Tuning a nanobody against a glucose-specific enzyme IIA

The starting design was a 126-residue nanobody modelled with its CDR2 and CDR3 loops laid across a largely hydrophobic face of the glucose-specific phosphotransferase enzyme IIA component from Tissierellales. All structures and effects described here were computed from predictions, and none was measured.

Target sequence: MLNLIKKKNEELYSIANGEVISITRVNDKLFAKKLLGDGVAFLLSDGKIYSPCDAEVVMVAETKHAIGLKTKNGSELLIHLGFDTVNLNGEGFSVFVKAGDKVKRGTKLLEVNLKFMNSKKIDLTTPMILTNGDEYSLNILKSNQKVSLNDIIIKLEKKQ

Starting nanobody: QVQLVESGGGLVQAGDSLRLSCAASGRDFDELNFAWFRQAPGKEREFVAAINVVFGSKYYADSVRGRFTISKDNAKNTVNLRMNSLKSEDTAIYYCAAFSLFDSSSYSDSDFGLYWGQGTQVTVSS

The predicted pose of the binder on its target:
Amino acid sequence: MLNLIKKKNEELYSIANGEVISITRVNDKLFAKKLLGDGVAFLLSDGKIYSPCDAEVVMVAETKHAIGLKTKNGSELLIHLGFDTVNLNGEGFSVFVKAGDKVKRGTKLLEVNLKFMNSKKIDLTTPMILTNGDEYSLNILKSNQKVSLNDIIIKLEKKQ
Amino acid sequence: QVQLVESGGGLVQAGDSLRLSCAASGRDFDELNFAWFRQAPGKEREFVAAINVVFGSKYYADSVRGRFTISKDNAKNTVNLRMNSLKSEDTAIYYCAAFSLFDSSSYSDSDFGLYWGQGTQVTVSS
Repeated sequence: MLNLIKKKNEELYSIANGEVISITRVNDKLFAKKLLGDGVAFLLSDGKIYSPCDAEVVMVAETKHAIGLKTKNGSELLIHLGFDTVNLNGEGFSVFVKAGDKVKRGTKLLEVNLKFMNSKKIDLTTPMILTNGDEYSLNILKSNQKVSLNDIIIKLEKKQ
Repeated sequence: QVQLVESGGGLVQAGDSLRLSCAASGRDFDELNFAWFRQAPGKEREFVAAINVVFGSKYYADSVRGRFTISKDNAKNTVNLRMNSLKSEDTAIYYCAAFSLFDSSSYSDSDFGLYWGQGTQVTVSS
């Protein structure tokens, strides 16, 4: 008999073409010490950010540097573009989604103008963190390596 | 600018419960992330718990998970830490901290970029 029982596992794909690194290696103490949650960070090759899963967009920062996603299983993700990027007041970001939107894995969320950011010497390392990690076992499948949009980065299993 | 004042510390016995409170004053309480840290004598300050503004999600250090609960009371502008099943290793000065992802002035402390309270002593005797 085939197992048709719906599993509570979730897969989070890469949000970017580039490199995934451990969250503890980012040059920002709030993220590196996991004060906002556990996760990974991305080094962006082309400045395009895509949804890692099917989700609802629950927040887009007014300064466009951060996006909050919530899945139907209840996992809560924060994607934060670079460090100290709130001070740009949205300059250099193009956002394609808004709060309330439902997105699928691979939906384009945001694009960063790499030339502009490089001219300002902005660190664009981009954390993706699970802000309700107490509810999940988080298994990081890829770290410190090159990734593309079809790579699964994290498996989540809801604790019971 | 945010000012934080901790209260509720004291001397208790192992196994007891205690509730710490952090009164926050200043603008934008509803836009802040909050955390509790602690520092035992001769040790580095360590993370205890956090509550973030984006989702209201709570995060705990492994050493306190299942025993401590962080919460916000927006009506009173306070952040609380309920500490159950206290152990002697929980003895420390407990600090409330705050920061905003939307305001760069919250990066005034070079170690963590946080606004800090003055701390409240918790002593757990066995």

Numbering runs sequentially along each chain and follows no antibody scheme. In CDR2, F55 lay on the target's β-strands, V54 met target M59, and S57 hydrogen-bonded to target E76 and T131. From CDR3, L101 and F102 flanked the target's H65, while F99, Y107 and L114 gathered around its helical L30. The framework took part too, with F37 and F47 against target L35 and R65 in a salt bridge with target D134. Each variant was compared with the parent sequence, meaning the best design up to that point.

The first variant was F55R+F102Y. F55 had covered target V58, G68, L69, E76, L77 and T131, and F102 had rested against target A61 and H65. Predicted affinity fell, and the complex could not be modelled reliably. A charged arginine probably suits the mostly nonpolar strand surface poorly, even with E76 nearby, but either substitution could have contributed.

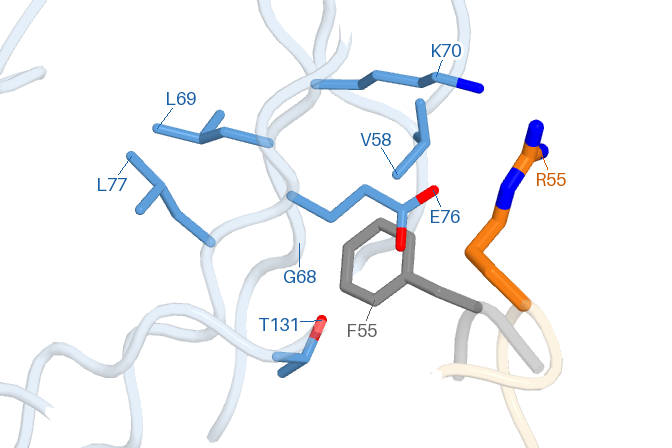
F55R, laid onto the parent's pose, with target V58, G68, E76 and T131; the old side chain is gray, the new one orange and target residues blue. These views use one predicted model apiece and draw its polar contacts as dashes; the text counts only contacts that most of the models share.

D103E+F112L changed two CDR3 residues. D103 had only grazed target V86, while F112 had leaned on target K29 and K33. The variant outperformed the parent in silico and took its place. E103 remained marginal, and L112 kept the K29 contact but lost K33. An aromatic ring seemed unnecessary here, though the contacts neither explain the gain nor assign it to one substitution.

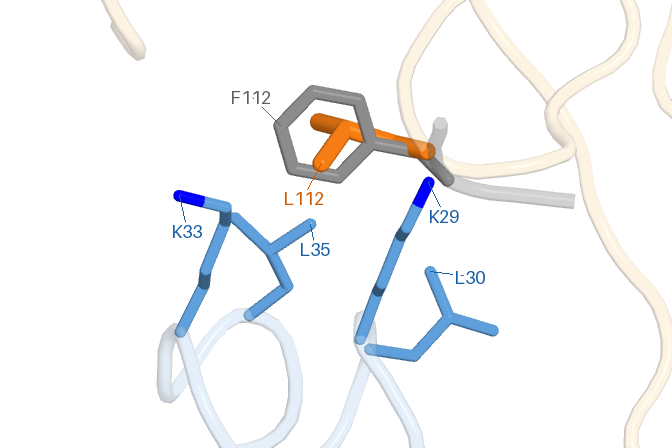
F112L with target K29, L30, K33 and L35.

L114A shortened a CDR3 leucine that had touched target L30. Predicted affinity dropped. The alanine made no lasting contact, and although binder N52 moved against target T131, binder R65 lost its packing with D134. A methyl group was probably too short to sustain the hydrophobic contact with L30.

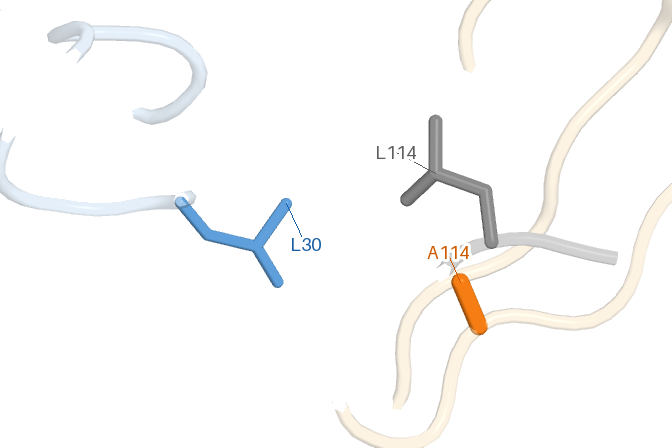
L114A with target L30.

L101Y replaced a CDR3 leucine that had nestled among target F31, L36 and H80, with its backbone hydrogen-bonded to H65. This variant underperformed in silico and gave no dependable binding geometry. The rigid, hydroxyl-tipped ring may have been hard to accommodate where leucine had fitted.

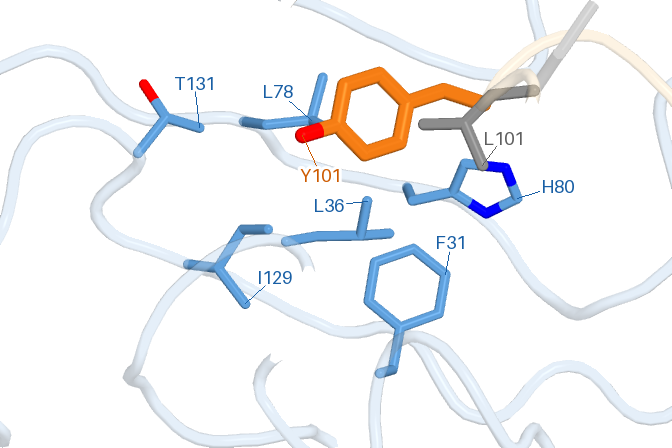
L101Y with target F31, L36, L78 and H80.

F102Y was then tested alone, on a parent whose phenylalanine contacted target M59, A61 and H65. Predicted affinity fell. The tyrosine left those partners for target V86, and binder S104 gained a hydrogen bond to target D84. The hydroxyl apparently disfavored the ring's original seat, and the new contacts did not compensate.

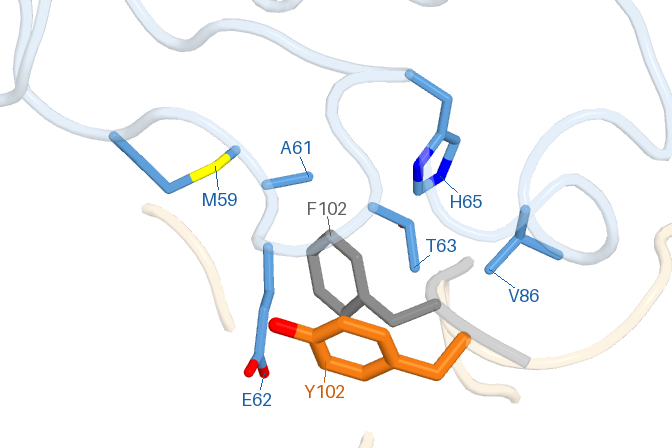
F102Y with target M59, A61, H65 and V86.

F55L put an aliphatic side chain in place of the ring spanning the target's strands around G68. The variant underperformed by a wide margin in silico, and its placement on the target was uncertain. Hydrophobicity alone seemed insufficient. Glycine leaves the neighboring backbone exposed, and a flat ring can probably cover such a surface better than a branched chain.

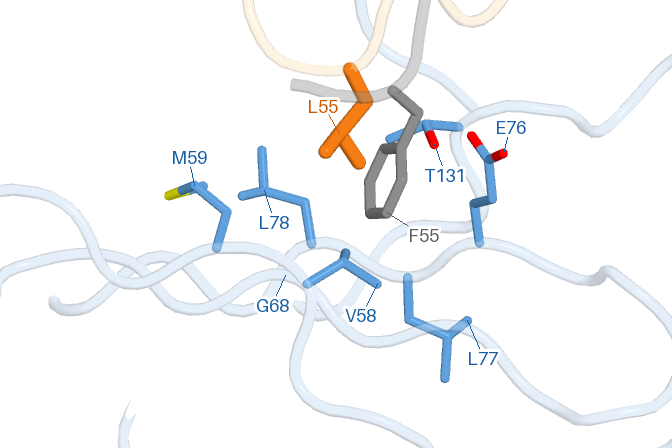
F55L with target V58, G68, E76, L77 and T131.

F55H+F102M altered both the ring over target G68 and the ring beside target M59, A61 and H65. Predicted affinity fell sharply, and no convincing complex emerged. Histidine is flat but smaller and more polar than phenylalanine, while methionine is nonpolar but flexible. Either could have weakened its site.

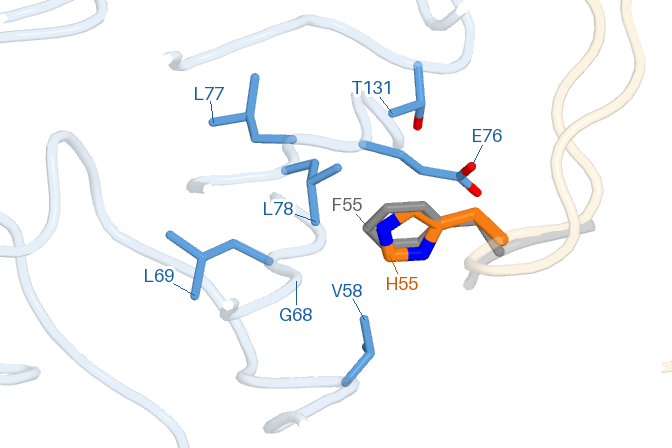
F55H with target V58, G68, L69, E76 and T131.

V54L enlarged the CDR2 valine that touched target M59. The result was a lower predicted affinity. Leucine kept M59 and also reached target L78, but binder R65 lost its packing with D134. The extra bulk may have shifted the nanobody enough to cost more elsewhere than it gained locally.

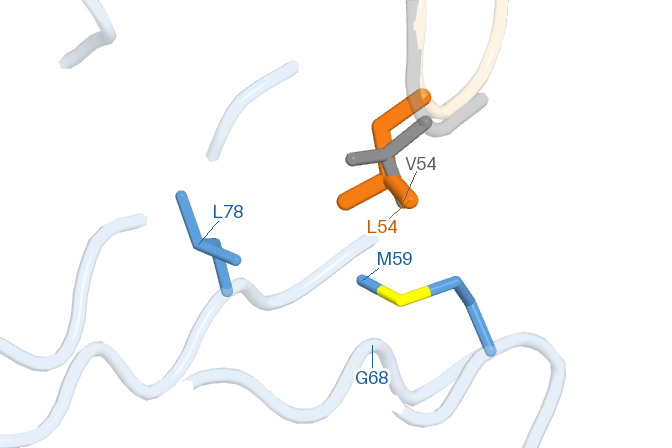
V54L with target M59, G68 and L78.

L101Q introduced an amide where leucine had met target F31, L36 and H80. It underperformed in silico, with no trustworthy pose to inspect. Glutamine is close to leucine in size, so the likelier problem was placing a polar group among mostly nonpolar neighbors.

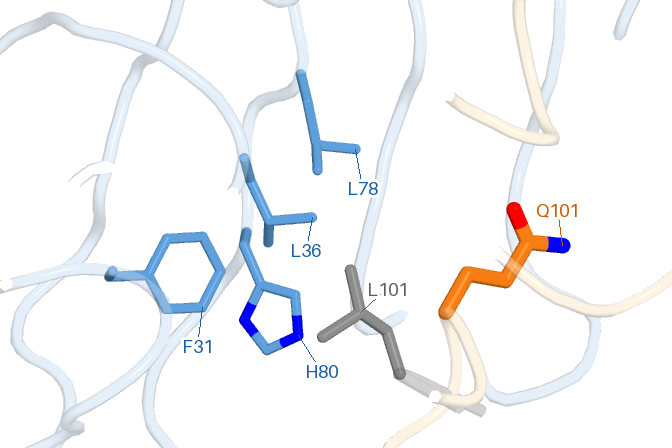
L101Q with target F31, L36, L78 and H80.

In N52Q+F102H, the CDR2 asparagine had only brushed target T131, and the phenylalanine had lain against target M59, A61 and H65. Predicted affinity declined, and the binding mode was left unresolved. A more polar ring at 102 would be unfavorable for much the same inferred reason as tyrosine, though the longer side chain at 52 could also have been responsible.

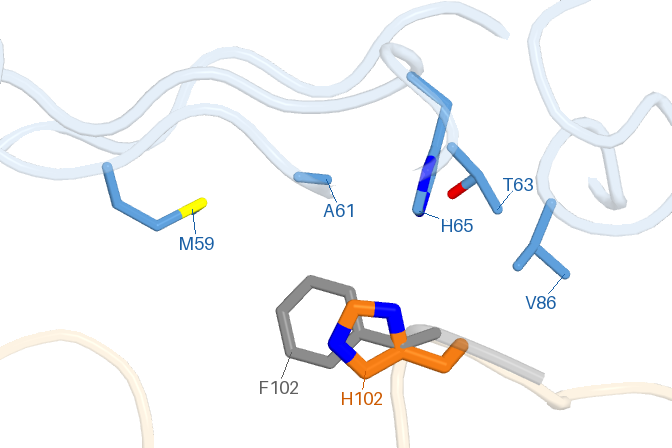
F102H with target M59, A61, H65 and V86.

K58S removed a CDR2 lysine that had made only glancing contact with target D134. Predicted affinity rose, and this variant became the parent sequence. The serine sat at the fringe of target T131 and D134, while binder S57 lost packing with T131 and N132, and binder L101 with L36. These contacts do not account for the improvement.

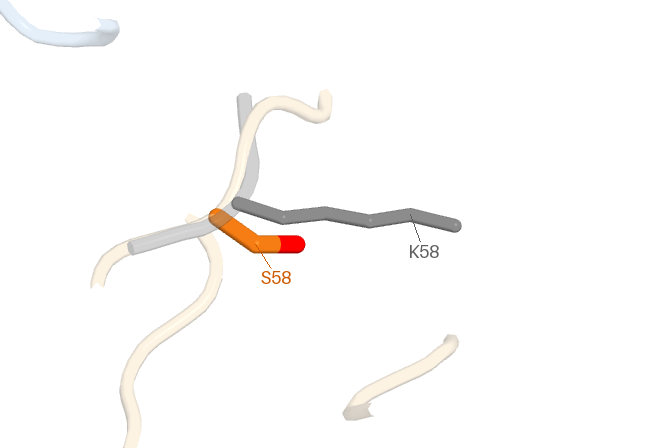
K58S, with no target residue near enough to be drawn.

Y59I changed the neighboring tyrosine, which in this parent only skimmed target K34, L35 and D134. The variant strongly outperformed the parent in silico and was carried forward. Isoleucine settled against D134, binder L101 regained target L36, and the backbone of binder S105 formed a hydrogen bond to target D84. Trading a large, poorly engaged ring for a compact side chain that favors strands may have let the whole nanobody seat better, CDR3 included.

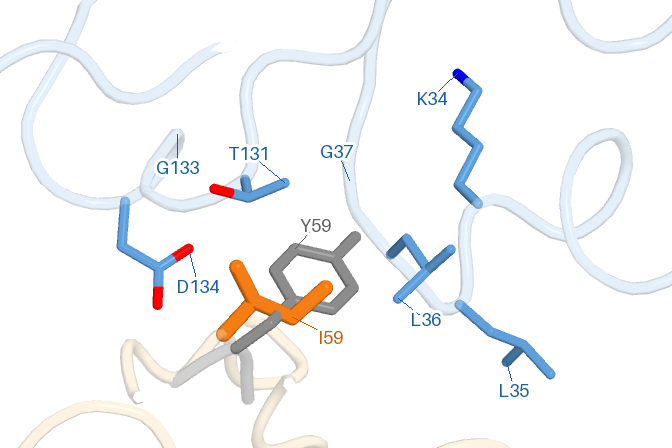
Y59I with target K34, L35, G133 and D134.

L101W+F102Y enlarged adjacent CDR3 residues. L101 now touched target F31, L36, L78 and H80, and F102 touched A61 and H65. Predicted affinity went down. Tryptophan lost F31, and its backbone hydrogen bond moved from H65 to H80. Tyrosine kept only H65, and binder S105 lost its hydrogen bonds to target D84. The added bulk probably displaced the loop, but F102Y had already been unfavorable alone, so the tryptophan's share is unclear.

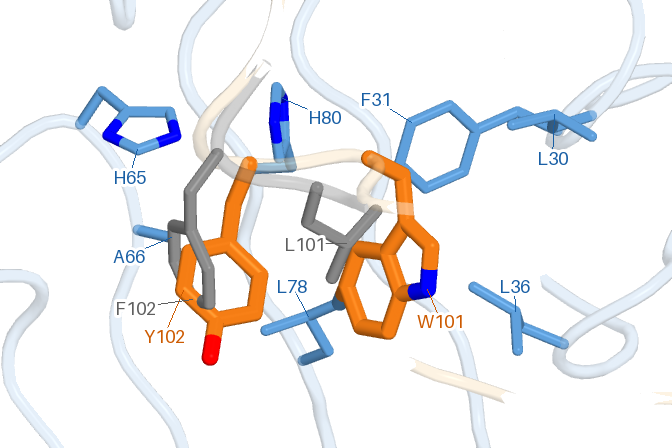
L101W+F102Y with target F31, L36, H65, L78 and H80.

F55Y+S105G added a hydroxyl to the ring on the target's strands and removed a serine that had bonded to target D84 through both backbone and side chain. The pair underperformed in silico. Y55 retained most of the ring's contacts and hydrogen-bonded to the backbone of target L69 and L77, while binder F102 gained M59. The G105 backbone bonded to target N87 instead of D84. Losing D84 could explain the decline, as could the cost of burying the tyrosine hydroxyl.

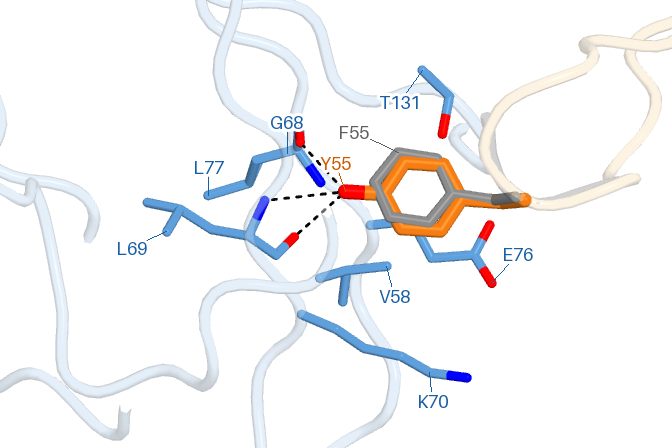
F55Y with target V58, G68, L69, E76 and L77.

N52H placed a ring where asparagine had lightly touched target L36 and T131. Predicted affinity fell steeply. Histidine pressed against both residues, but binder N33 lost L36, and binder F99 and L114 both lost L35. The ring seems to have wedged against the target's L35–L36 loop at the expense of the surrounding contacts.

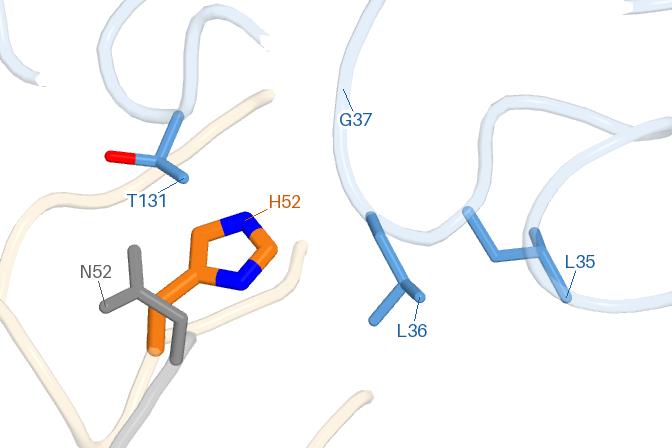
N52H with target L35, L36, G37 and T131.

S104N+S106D changed two CDR3 serines, the first hydrogen-bonded to target N87 and the second without a regular partner. Predicted affinity was essentially unchanged, and the parent was retained. N104 touched N87 without the hydrogen bond, D106 lay at the margin of target D84, and binder N33 lost L36. This edge of the interface appeared tolerant of polar substitutions, unless the two effects cancelled.

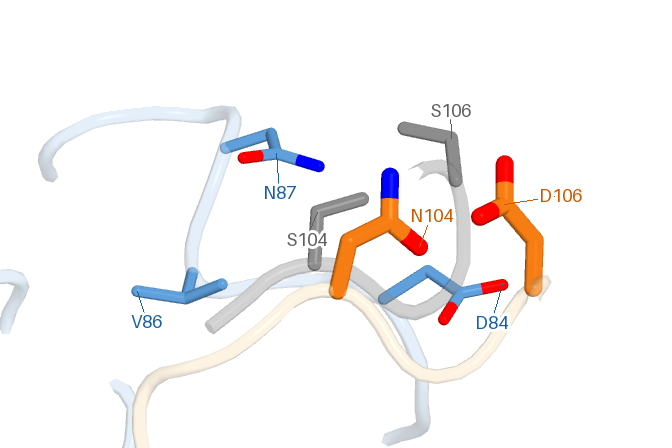
S104N+S106D with target D84, V86 and N87.

A50Y+F55Y changed a CDR2 alanine that had scarcely reached target L35, together with the ring over target G68. The variant underperformed heavily in silico. Y50 met target L36, and Y55 again bonded to the backbone of L69 and L77, though it lost G68. Binder F102 gained M59, but N33 lost L36, F99 lost L35, and S105 lost its backbone bond to D84. The resemblance to N52H suggests crowding by Y50, although neither tyrosine was tested alone.

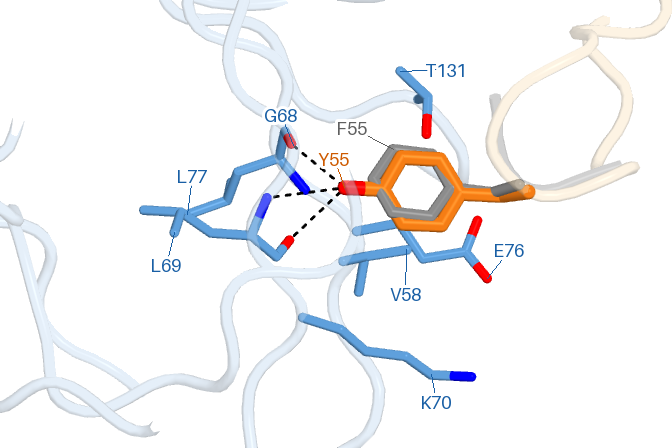
F55Y with target V58, G68, L69, L77 and T131.

F55V put a small, branched side chain in place of the ring that reached from target V58 to T131. Predicted affinity dropped sharply, and the nanobody could not be placed with confidence. As with leucine, the likely cause was inadequate cover of the flat strand surface.

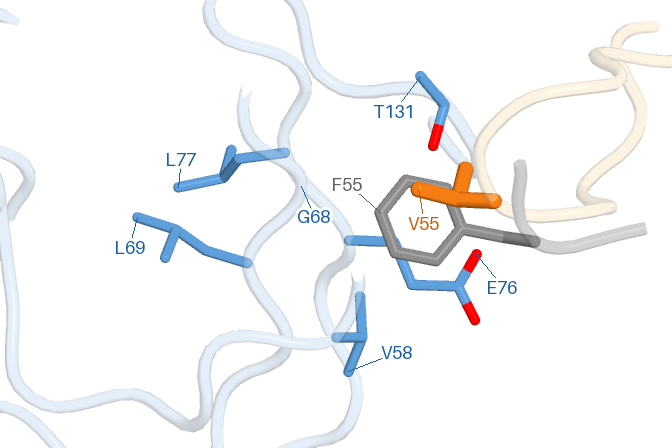
F55V with target V58, G68, L69, E76 and T131.

The best design was the one reached with Y59I, carrying K58S+Y59I+D103E+F112L. It far outperformed the starting nanobody in silico, and its interface was predicted with confidence.

Final nanobody: QVQLVESGGGLVQAGDSLRLSCAASGRDFDELNFAWFRQAPGKEREFVAAINVVFGSSIYADSVRGRFTISKDNAKNTVNLRMNSLKSEDTAIYYCAAFSLFESSSYSDSDLGLYWGQGTQVTVSS

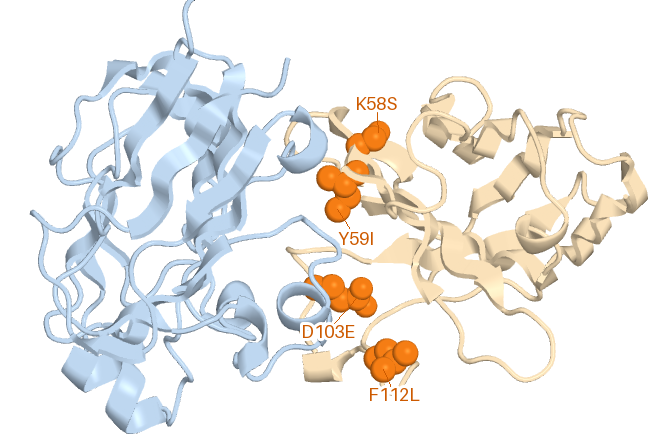
The final complex, with the target pale blue, the nanobody pale orange and side chains that differ from the start as orange spheres.

Against this target, the predictions favor a nonpolar core with closely fitted side chains. Binder position 55 did best with phenylalanine over the strands around target G68, position 101 with leucine among F31, L36, L78 and H80, and position 102 with phenylalanine beside A61 and H65. Valine was preferred to leucine at 54, and leucine to alanine at 114, where it joined F37, F47 and F99 around target L30 and L35. The favored design also had polar links from binder S57 to target E76 and T131, from Y60 and R65 to D134, and from S105 to D84.

The predicted gains came at the periphery, from serine at 58, isoleucine at 59, and glutamate at 103 paired with leucine at 112. The models argue against aliphatic replacements at 55, polar or bulkier groups at 101 and 102, and a ring at 52, or probably at 50, beside the target's L35–L36 loop. A new local contact was seldom worth having when it cost established contacts elsewhere.